Reading the interface between a minibinder and a Paracoccus UPF0310 protein

The target is the UPF0310 protein IQ24_01459 from Paracoccus, or possibly one domain of it.

Target sequence: MPDSVEPRHWIGTVSREHVMRGVAGGFAMLNHGKEAPLRRVLPGHWLIFYSPKVSFPDGAPLKAFTAIGRIREGQPYQAEMAPGMTGWRRDVDWGKATETPIARLADRLEFTRGNWGMLARRGLFEISAADFQTIHAAMLKE

The binder is a 72-residue minibinder with three helices.

Starting sequence: GPMTEFEQLVEAFRRLKRSGNPSPRELRRLMRRIRRYMREREDDDDADDDEFLHLLEVLNELNRMLQEALRQ

Backbone model:
């Protein structure tokens, strides 16, 4: 087995209400249910959700990391999400997590120094191991 | 400013809910309109993930309303 496979770390951007539906179901959908991102976000990788708002479309601003989990073994699969609409999912081992406002960490996060607004709008982007460790440590605290 | 198509769909849904007795025809028509909107943007990398997730919820609620209307 190649021993050079390193876990990668990803942030998805979705309101808290929508994040929590996936957490309850033990899965994630990315980029509104597309397959392609699930061919890059692989088993053993980490996924963090950042939530700009409490709920959509009328929710209050939140700006917090709301979930953290590890992609489980298995292949992406399709599920009917609504009548006549399917989406692609992967199962995720969602960890216990303390919701963490990004403002508490922003001076320590590399990705917030660049064009971070554009990254957030993509709905999915990769972060460094250093940024992951900063966020992970904060979300593990009570 | 003028309402976006997403906002028009959400408003149409809210209107049907407020009416209290939407017909199966009205419900099916809105469901078809929503599915078309979503499919037309299926390949758009800039499409808002929250919009799509919300519209899935709306479709599920419209379906529940349709099943109730068909039982009458």
């Amino acid at each position: 087995m190649p021993d050079s496979v390193e876990p990668r770390h990803w942030i998805g951007t979705v309101s808290r209400e929508h994040v929590m539906r996936g957490v309850a179901g033990g899965f994630a959908m990315l980029n509104h249910g597309k397959e392609a991102p699930l061919r890059r976000v692989l088993p053993g990788h980490w996924l963090i959700f950042y939530s700009p708002k409490v709920s959509f479309p009328d929710g209050a601003p939140l700006k917090a990391f709301t979930a953290i989990g590890r992609i489980r073994e298995g292949q992406p699969y399709q599920a009917e999400m609504a009548p006549g609409m399917t989406g692609w999912r992967r199962d995720v081992d969602w960890g216990k997590a303390t919701e963490t406002p990004i403002a508490r960490l922003a001076d320590r996060l590399e990705f917030t120094r660049g064009n971070w607004g554009m990254l957030a709008r993509r709905g999915l982007f990769e972060i460094s191991a250093a940024d992951f460790q900063t966020i992970h440590a904060a979300m593990l605290k009570e | 400013g003028p309402m976006t198509e997403f906002e028009q769909l959400v408003e149409a849904f809210r209107r049907l809910k407020r009416s209290g007795n939407p017909s199966p025809r009205e419900l099916r028509r809105l469901m078809r309109r929503i599915r078309r909107y979503m499919r037309e943007r299926e390949d758009d990398d800039d499409a808002d993930d929250d919009e799509f997730l919300h519209l899935l919820e709306v479709l599920n609620e419209l379906n529940r309303m349709l099943q109730e209307a068909l039982r009458q």

The site on the target includes Val14, Ser15 and the helical residues His18 and Arg21, a loop bearing Asn31, His32 and Lys34, another bearing Phe56, Pro57 and Asp58, and a largely nonpolar stretch from Met81 to Met85. The structures here are computed, and every effect on binding is a prediction drawn from them, with nothing measured. All changes are in the binder, and each candidate is made from and compared with the best design so far.

What comes of Glu42→Asp + Ala47→Gly + Glu51→Gln + Glu57→Asp? Loop residues Glu42 and Ala47 only graze the target. In helix 3, Glu51 rests on target Phe56, while Glu57 hydrogen-bonds to target His18 and forms a salt bridge with target Arg21.

Result: Predicted affinity is about the same, and the starting design stays. Asp57 keeps both polar links and Gln51 still meets target Phe56, which may explain why little shifts.

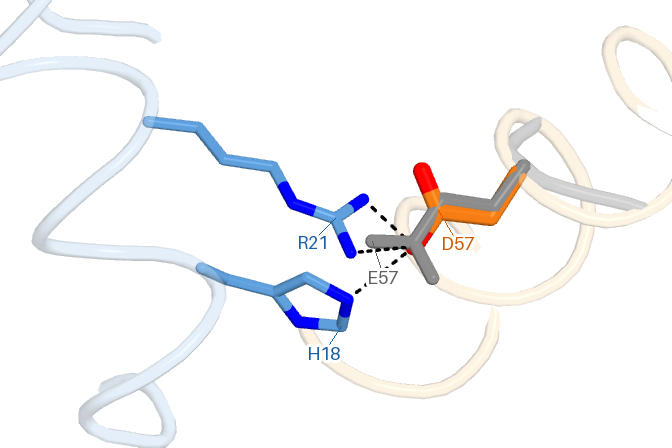
Glu57→Asp beside target His18 and Arg21, with the old side chain gray, the new one orange and target residues blue. Only one of the repeated predictions is pictured each time, with dashes for its possible hydrogen bonds; the discussion ignores those that don't recur across predictions.

How does Arg35→Ile fare? In helix 2, Arg35 lies against target Gly84 and Met85.

Result: The change is predicted to be tolerated, with no gain, and is not kept. Ile35 still touches target Met85, suggesting that this contact needs no positive charge.

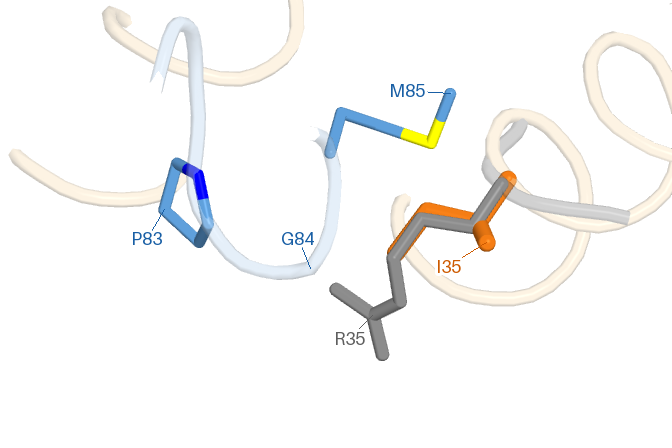
Arg35→Ile with target Pro83, Gly84 and Met85.

What about Met38→Gln? One turn along helix 2, Met38 also leans on target Met85.

Result: This is expected to hurt binding. Gln38 keeps the contact, but a polar amide is probably a poorer partner for a greasy methionine. Binder Arg39 also loses its hydrogen bond to the backbone of target Gly84.

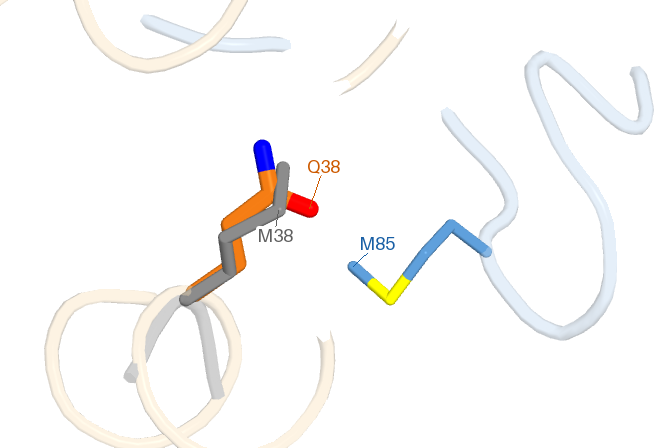
Met38→Gln next to target Met85.

What follows from Arg35→Tyr + Glu42→Asp + Asp50→Glu + Leu56→Val? Arg35 touches target Gly84 and Met85, and Glu42 skims the target. In helix 3, Asp50 hydrogen-bonds to target Ser15 and His18, and Leu56 covers target Met81, Ala82 and Met85.

Result: Predicted affinity is lower. Tyr35 gains a hydrogen bond to the backbone of target Pro83, and Asp42 a salt bridge to target Lys34. However, the longer Glu50 loses target His18 and the side-chain bond to Ser15, while the smaller Val56 reaches only target Met81. Either loss could be responsible.

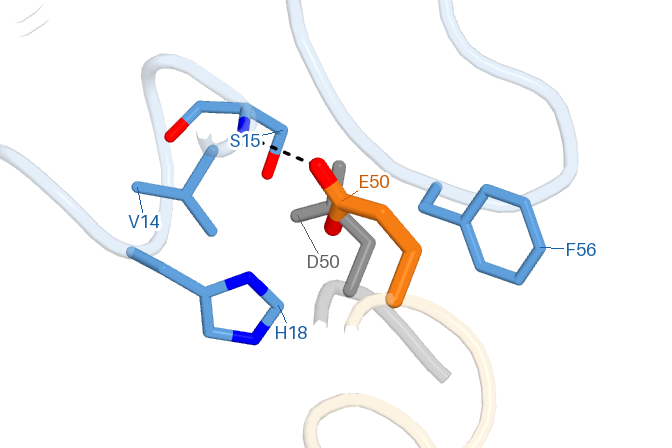
Asp50→Glu among target Val14, Ser15, His18 and Phe56.

What does Leu56→Phe do alone? Leu56 sits against target Met81, Ala82 and Met85.

Result: Predicted binding is essentially unchanged, so leucine stays. The ring keeps all three partners and adds target Met29, but binder Met31 loses target Pro83. There seems to be room for more bulk, without a net reward.

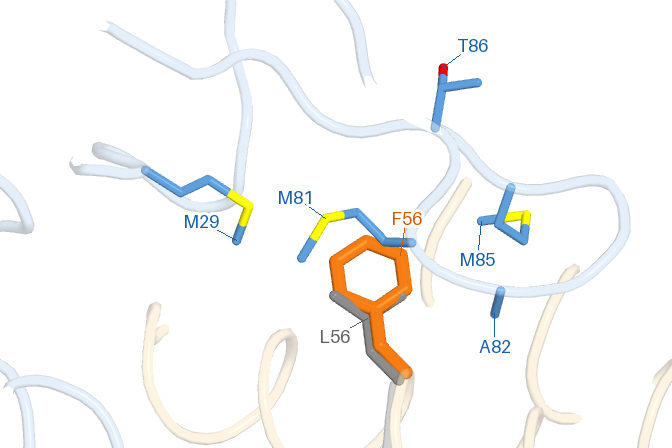
Leu56→Phe with target Met29, Met81, Ala82, Met85 and Thr86.

And Asp50→Gln? Asp50 nestles against target Val14 and Phe56 and hydrogen-bonds to target His18 and to both the backbone and side chain of target Ser15.

Result: The swap is predicted to diminish binding. Gln50 still touches target Val14 and Phe56 but makes none of those hydrogen bonds. Since glutamate also disrupts them, aspartate's short reach likely matters, and charge alone does not suffice.

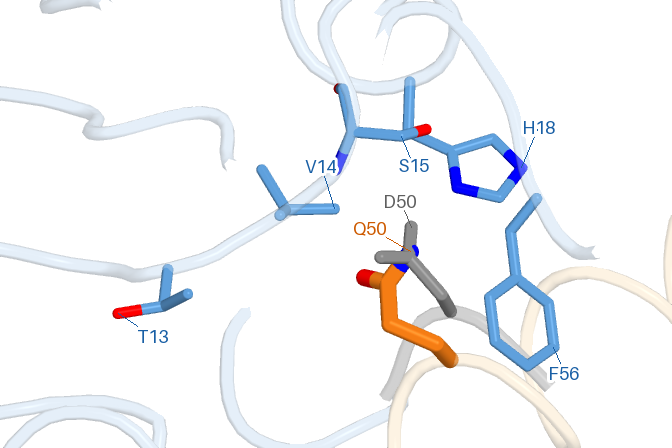
Asp50→Gln with target Thr13, Val14, Ser15, His18 and Phe56.

How does Arg35→Gln + Glu42→Ile + Ala47→Leu + Phe52→Tyr compare? Arg35 lies on target Gly84 and Met85. Glu42 and Ala47 brush target His32, and Phe52, in helix 3, rests against it.

Result: Predicted affinity is higher, and this becomes the best design so far, with all four changes carried forward. Gln35 hydrogen-bonds to the backbone of target Pro83. Leu47 lies against target His32 and bonds to it through its own backbone, Tyr52 keeps its contact there, and Ile42 remains peripheral. A closer fit around that histidine may contribute, though no single change can be credited.

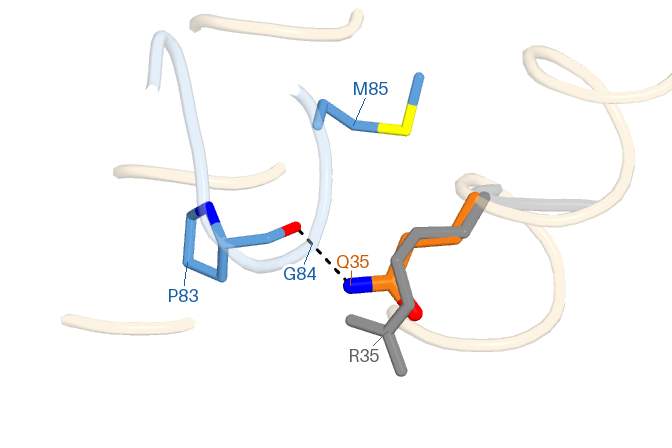
Arg35→Gln beside target Pro83, Gly84 and Met85.

What happens with Leu47→Tyr + Glu51→Ala + Leu56→Ile + Leu59→Phe? Leu47 holds target His32 and Glu51 meets target Phe56. Leu56 spans target Met81, Ala82 and Met85, and Leu59, a turn further along helix 3, touches target Ala82.

Result: The set is predicted to be very damaging. Tyr47 loses the backbone bond to target His32, while Ala51 and Ile56 keep their partners. Phe59 spreads onto target Pro83 and Met85, and binder Met31 and Gln35 lose their hold on that proline. The ring may crowd helix 2, but the causes cannot be separated.

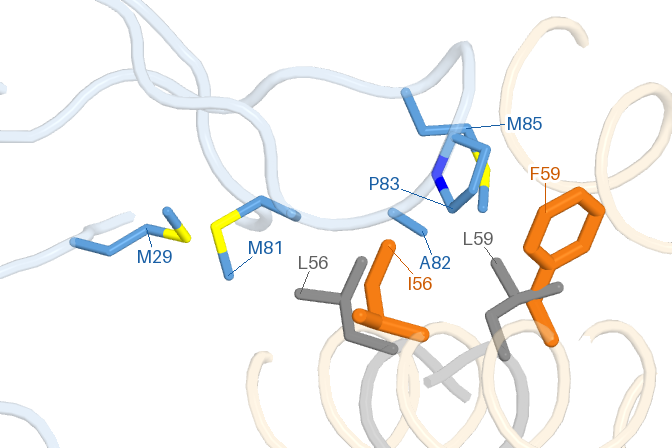
Leu56→Ile + Leu59→Phe with target Met29, Met81, Ala82, Pro83 and Met85.

Where does Arg39→Glu + Asp49→Asn + Tyr52→Val + Asn60→Asp lead? Arg39, in helix 2, lies on target Met85. In helix 3, Asp49 hydrogen-bonds to target Asn31 and His32, Tyr52 leans on target His32, and Asn60 bonds to the backbone of target Met81.

Result: Predicted affinity is much lower. Glu39 hardly reaches the target, Asn49 keeps only a bond to the backbone of target His32, and Val52 still touches that residue. Asp60 loses the link to target Met81, plausibly because a carboxylate cannot donate a hydrogen bond to a carbonyl. These losses may add up.

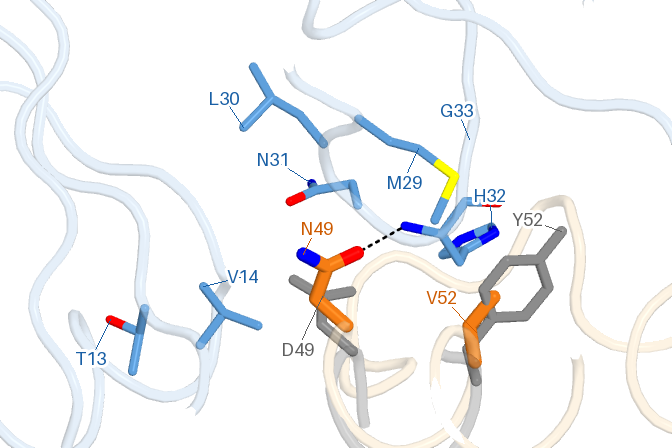
Asp49→Asn + Tyr52→Val near target Thr13, Val14 and Met29 through Gly33.

What is the effect of Glu51→Asp? Glu51, near the start of helix 3, rests on target Phe56.

Result: It is predicted to diminish binding sharply. Asp51 still touches the ring, so the contacts do not explain the drop. Aspartate may bring its charge too near the nonpolar surface, or favor the helix less.

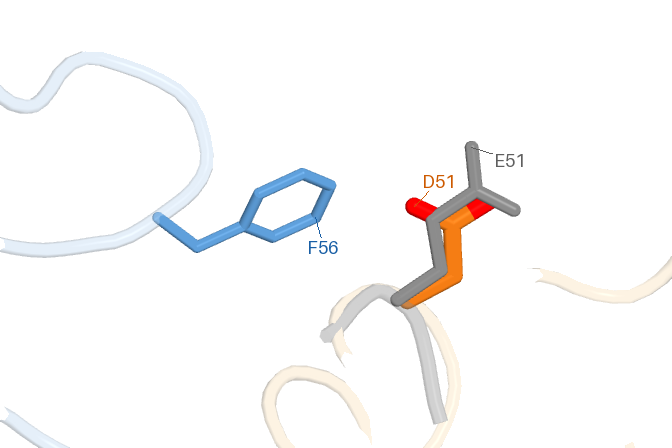
Glu51→Asp beside target Phe56.

How about Ala12→Arg? Ala12, in helix 1, has no lasting contact with the target.

Result: The change is predicted to be neutral and is not kept. Arg12 finds no partner either, as expected of a position away from the interface.

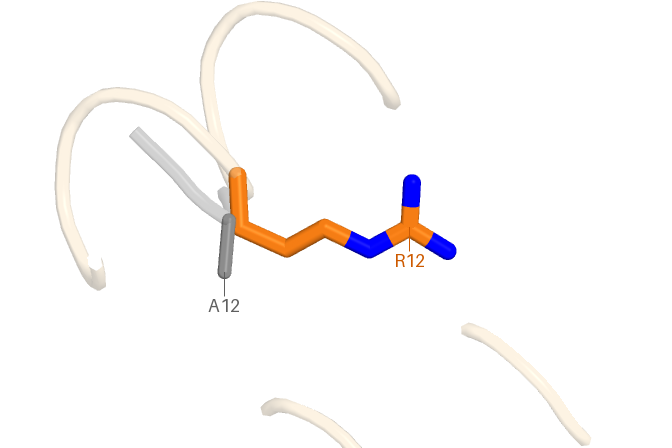
Ala12→Arg, with no target residue near enough to show.

What does Asp44→Met bring? Asp44, in the loop between helices 2 and 3, just grazes target His32.

Result: Predicted affinity holds about level, and aspartate stays. Met44 makes no consistent contact, and its loop neighbors trade contacts with target His32. A nonpolar side chain apparently adds little without a surface to cover.

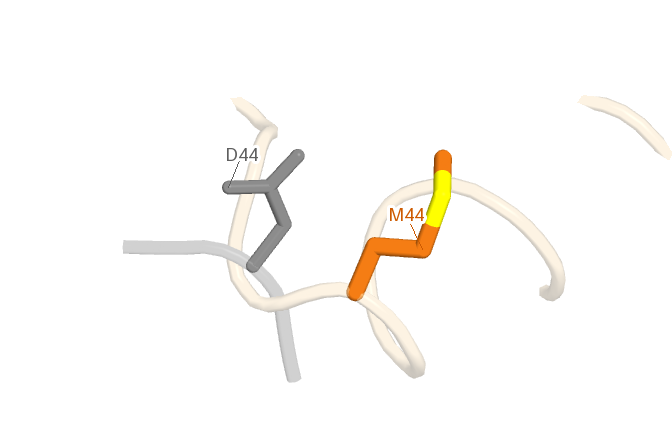
Asp44→Met, with no target residue within drawing range.

And Asp48→Ile? At the end of the same loop, Asp48 also makes only fleeting contact with target His32.

Result: This is predicted to boost binding, and it is carried forward in the new best design so far. Ile48 settles against target Phe56, likely a better match for an aromatic ring than a charged group. The loop also engages more closely: binder Ile42 gains a backbone bond to target His32 and touches target Lys34, which forms a salt bridge with binder Asp43.

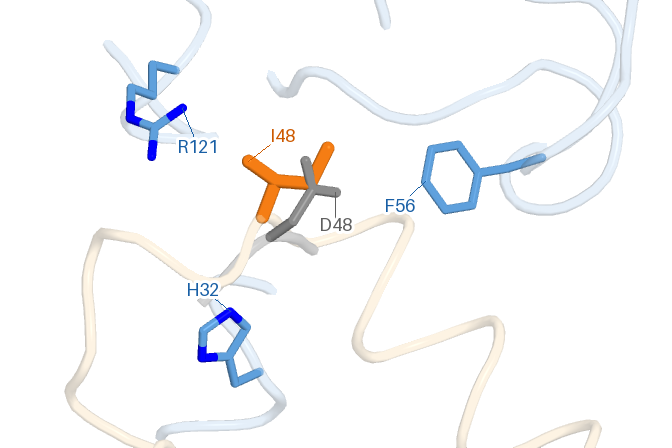
Asp48→Ile with target His32, Phe56 and Arg121.

How does Glu51→Asp behave with Ile48 in place? Glu51 still lies against target Phe56.

Result: Predicted affinity is again far lower. This time Asp51 has no stable target contact, and binder Asp49 loses a hydrogen bond to target His32. As the earlier drop occurs with the ring contact intact, losing it cannot be the whole explanation.

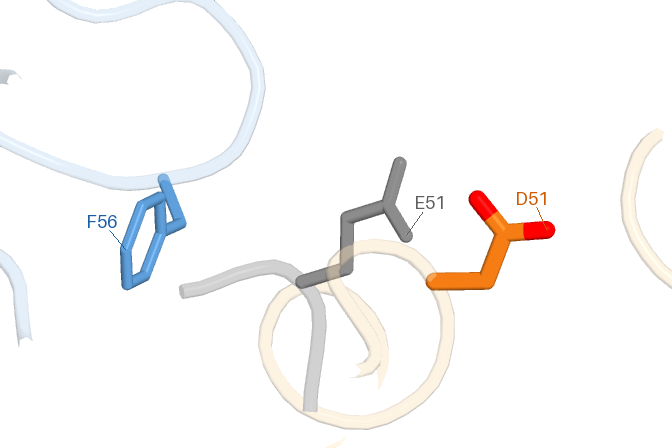
Glu51→Asp and target Phe56 in the design carrying Ile48.

What about Gln35→Ile + Asp45→Tyr + Tyr52→Met + Leu56→Glu? Gln35 bonds to the backbone of target Pro83, and loop residue Asp45 skims target Arg121. Tyr52 rests on target His32, and Leu56 on target Met81, Ala82 and Met85.

Result: Together they are expected to hurt binding badly. The binder shifts on the target, Ile35 and Tyr45 make only glancing contact, Met52 loses its partner, and Glu56 retains just target Met81. A charge on that nonpolar patch is a likely culprit, though it is not tested alone.

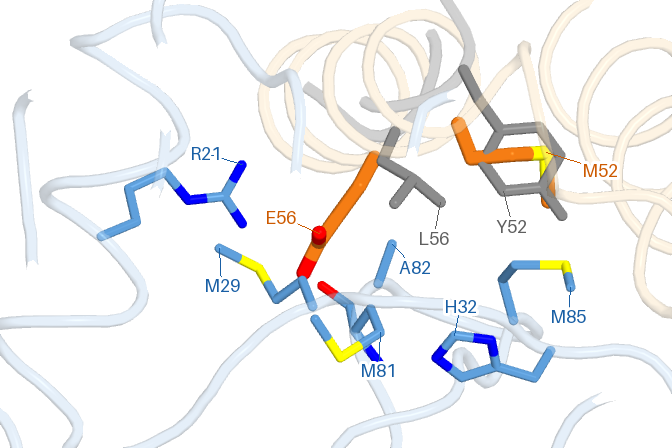
Leu56→Glu + Tyr52→Met with target Arg21, Met29, His32, Met81, Ala82 and Met85.

What comes of Asn60→Ile? Asn60 touches target Ala82 and hydrogen-bonds to the backbone of target Met81.

Result: The change is predicted to be damaging. Ile60 stays against target Ala82 but cannot make the hydrogen bond. Aspartate loses the same bond, which suggests that this spot needs a donor.

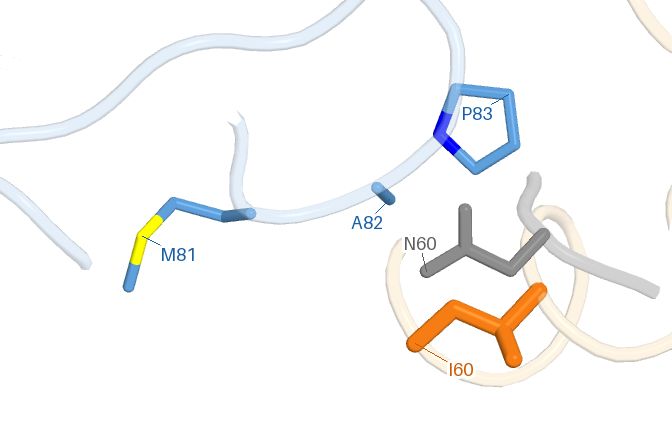
Asn60→Ile beside target Met81, Ala82 and Pro83.

How does Arg41→Lys + Asp46→Lys + Leu53→Phe + Glu57→Leu fare? Arg41, in helix 2, grazes target His32, and loop residue Asp46 forms a salt bridge with target Arg121. In helix 3, Leu53 touches target Val14 and His18, and Glu57 makes polar links to target His18 and Arg21.

Result: Predicted affinity is lower. Neither lysine holds a target contact. Phe53 extends to target Met29, while Leu57 touches its old partners without bonding to them. Giving up the salt bridges to the target's arginines probably outweighs the added nonpolar contact.

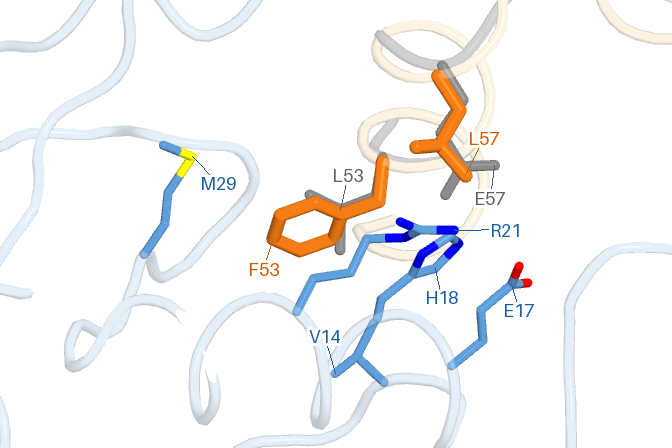
Leu53→Phe + Glu57→Leu with target Val14, Glu17, His18, Arg21 and Met29.

The best design overall carries Arg35→Gln + Glu42→Ile + Ala47→Leu + Asp48→Ile + Phe52→Tyr. Its predicted affinity is higher than that of the start, and its interface is modeled with confidence.

Final sequence: GPMTEFEQLVEAFRRLKRSGNPSPRELRRLMRRIQRYMRERIDDDDLIDDEYLHLLEVLNELNRMLQEALRQ

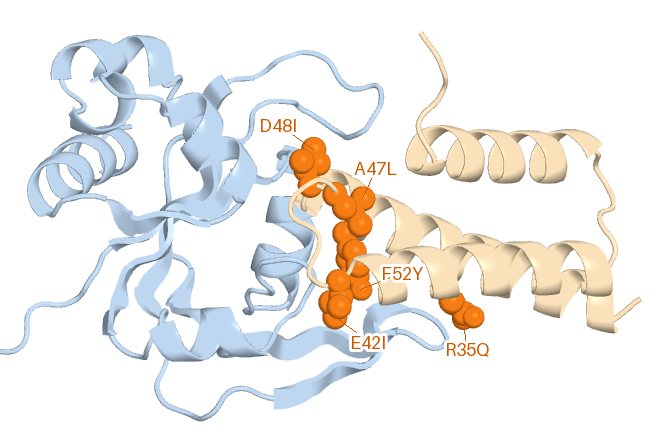
The whole final complex, with the target pale blue, the binder pale orange and side chains that differ from the start as orange spheres.

What does this target want from a binder? The predictions favor an interface carried by helix 3 and the loop before it, with helix 2 in support. The main polar anchors are a short carboxylate at binder position 50 for target Ser15 and His18, and an amide at 60 for the backbone of target Met81. Acids at binder positions 46 and 57 suit target Arg121 and Arg21, and binder Asp49 suits target His32, though that evidence comes from combined changes.

The predictions also favor nonpolar side chains where the target offers a matching surface: isoleucine at binder position 48 for target Phe56, methionine at 38 for target Met85, and leucine or phenylalanine at 56 for target Met81, Ala82 and Met85. Binder Gln35, Ile42, Leu47 and Tyr52 are predicted to be advantageous as a group. The models argue most strongly against aspartate at binder position 51, and also against glutamine at 38 or 50, losing the donor at 60 and, less certainly, a charge at 56.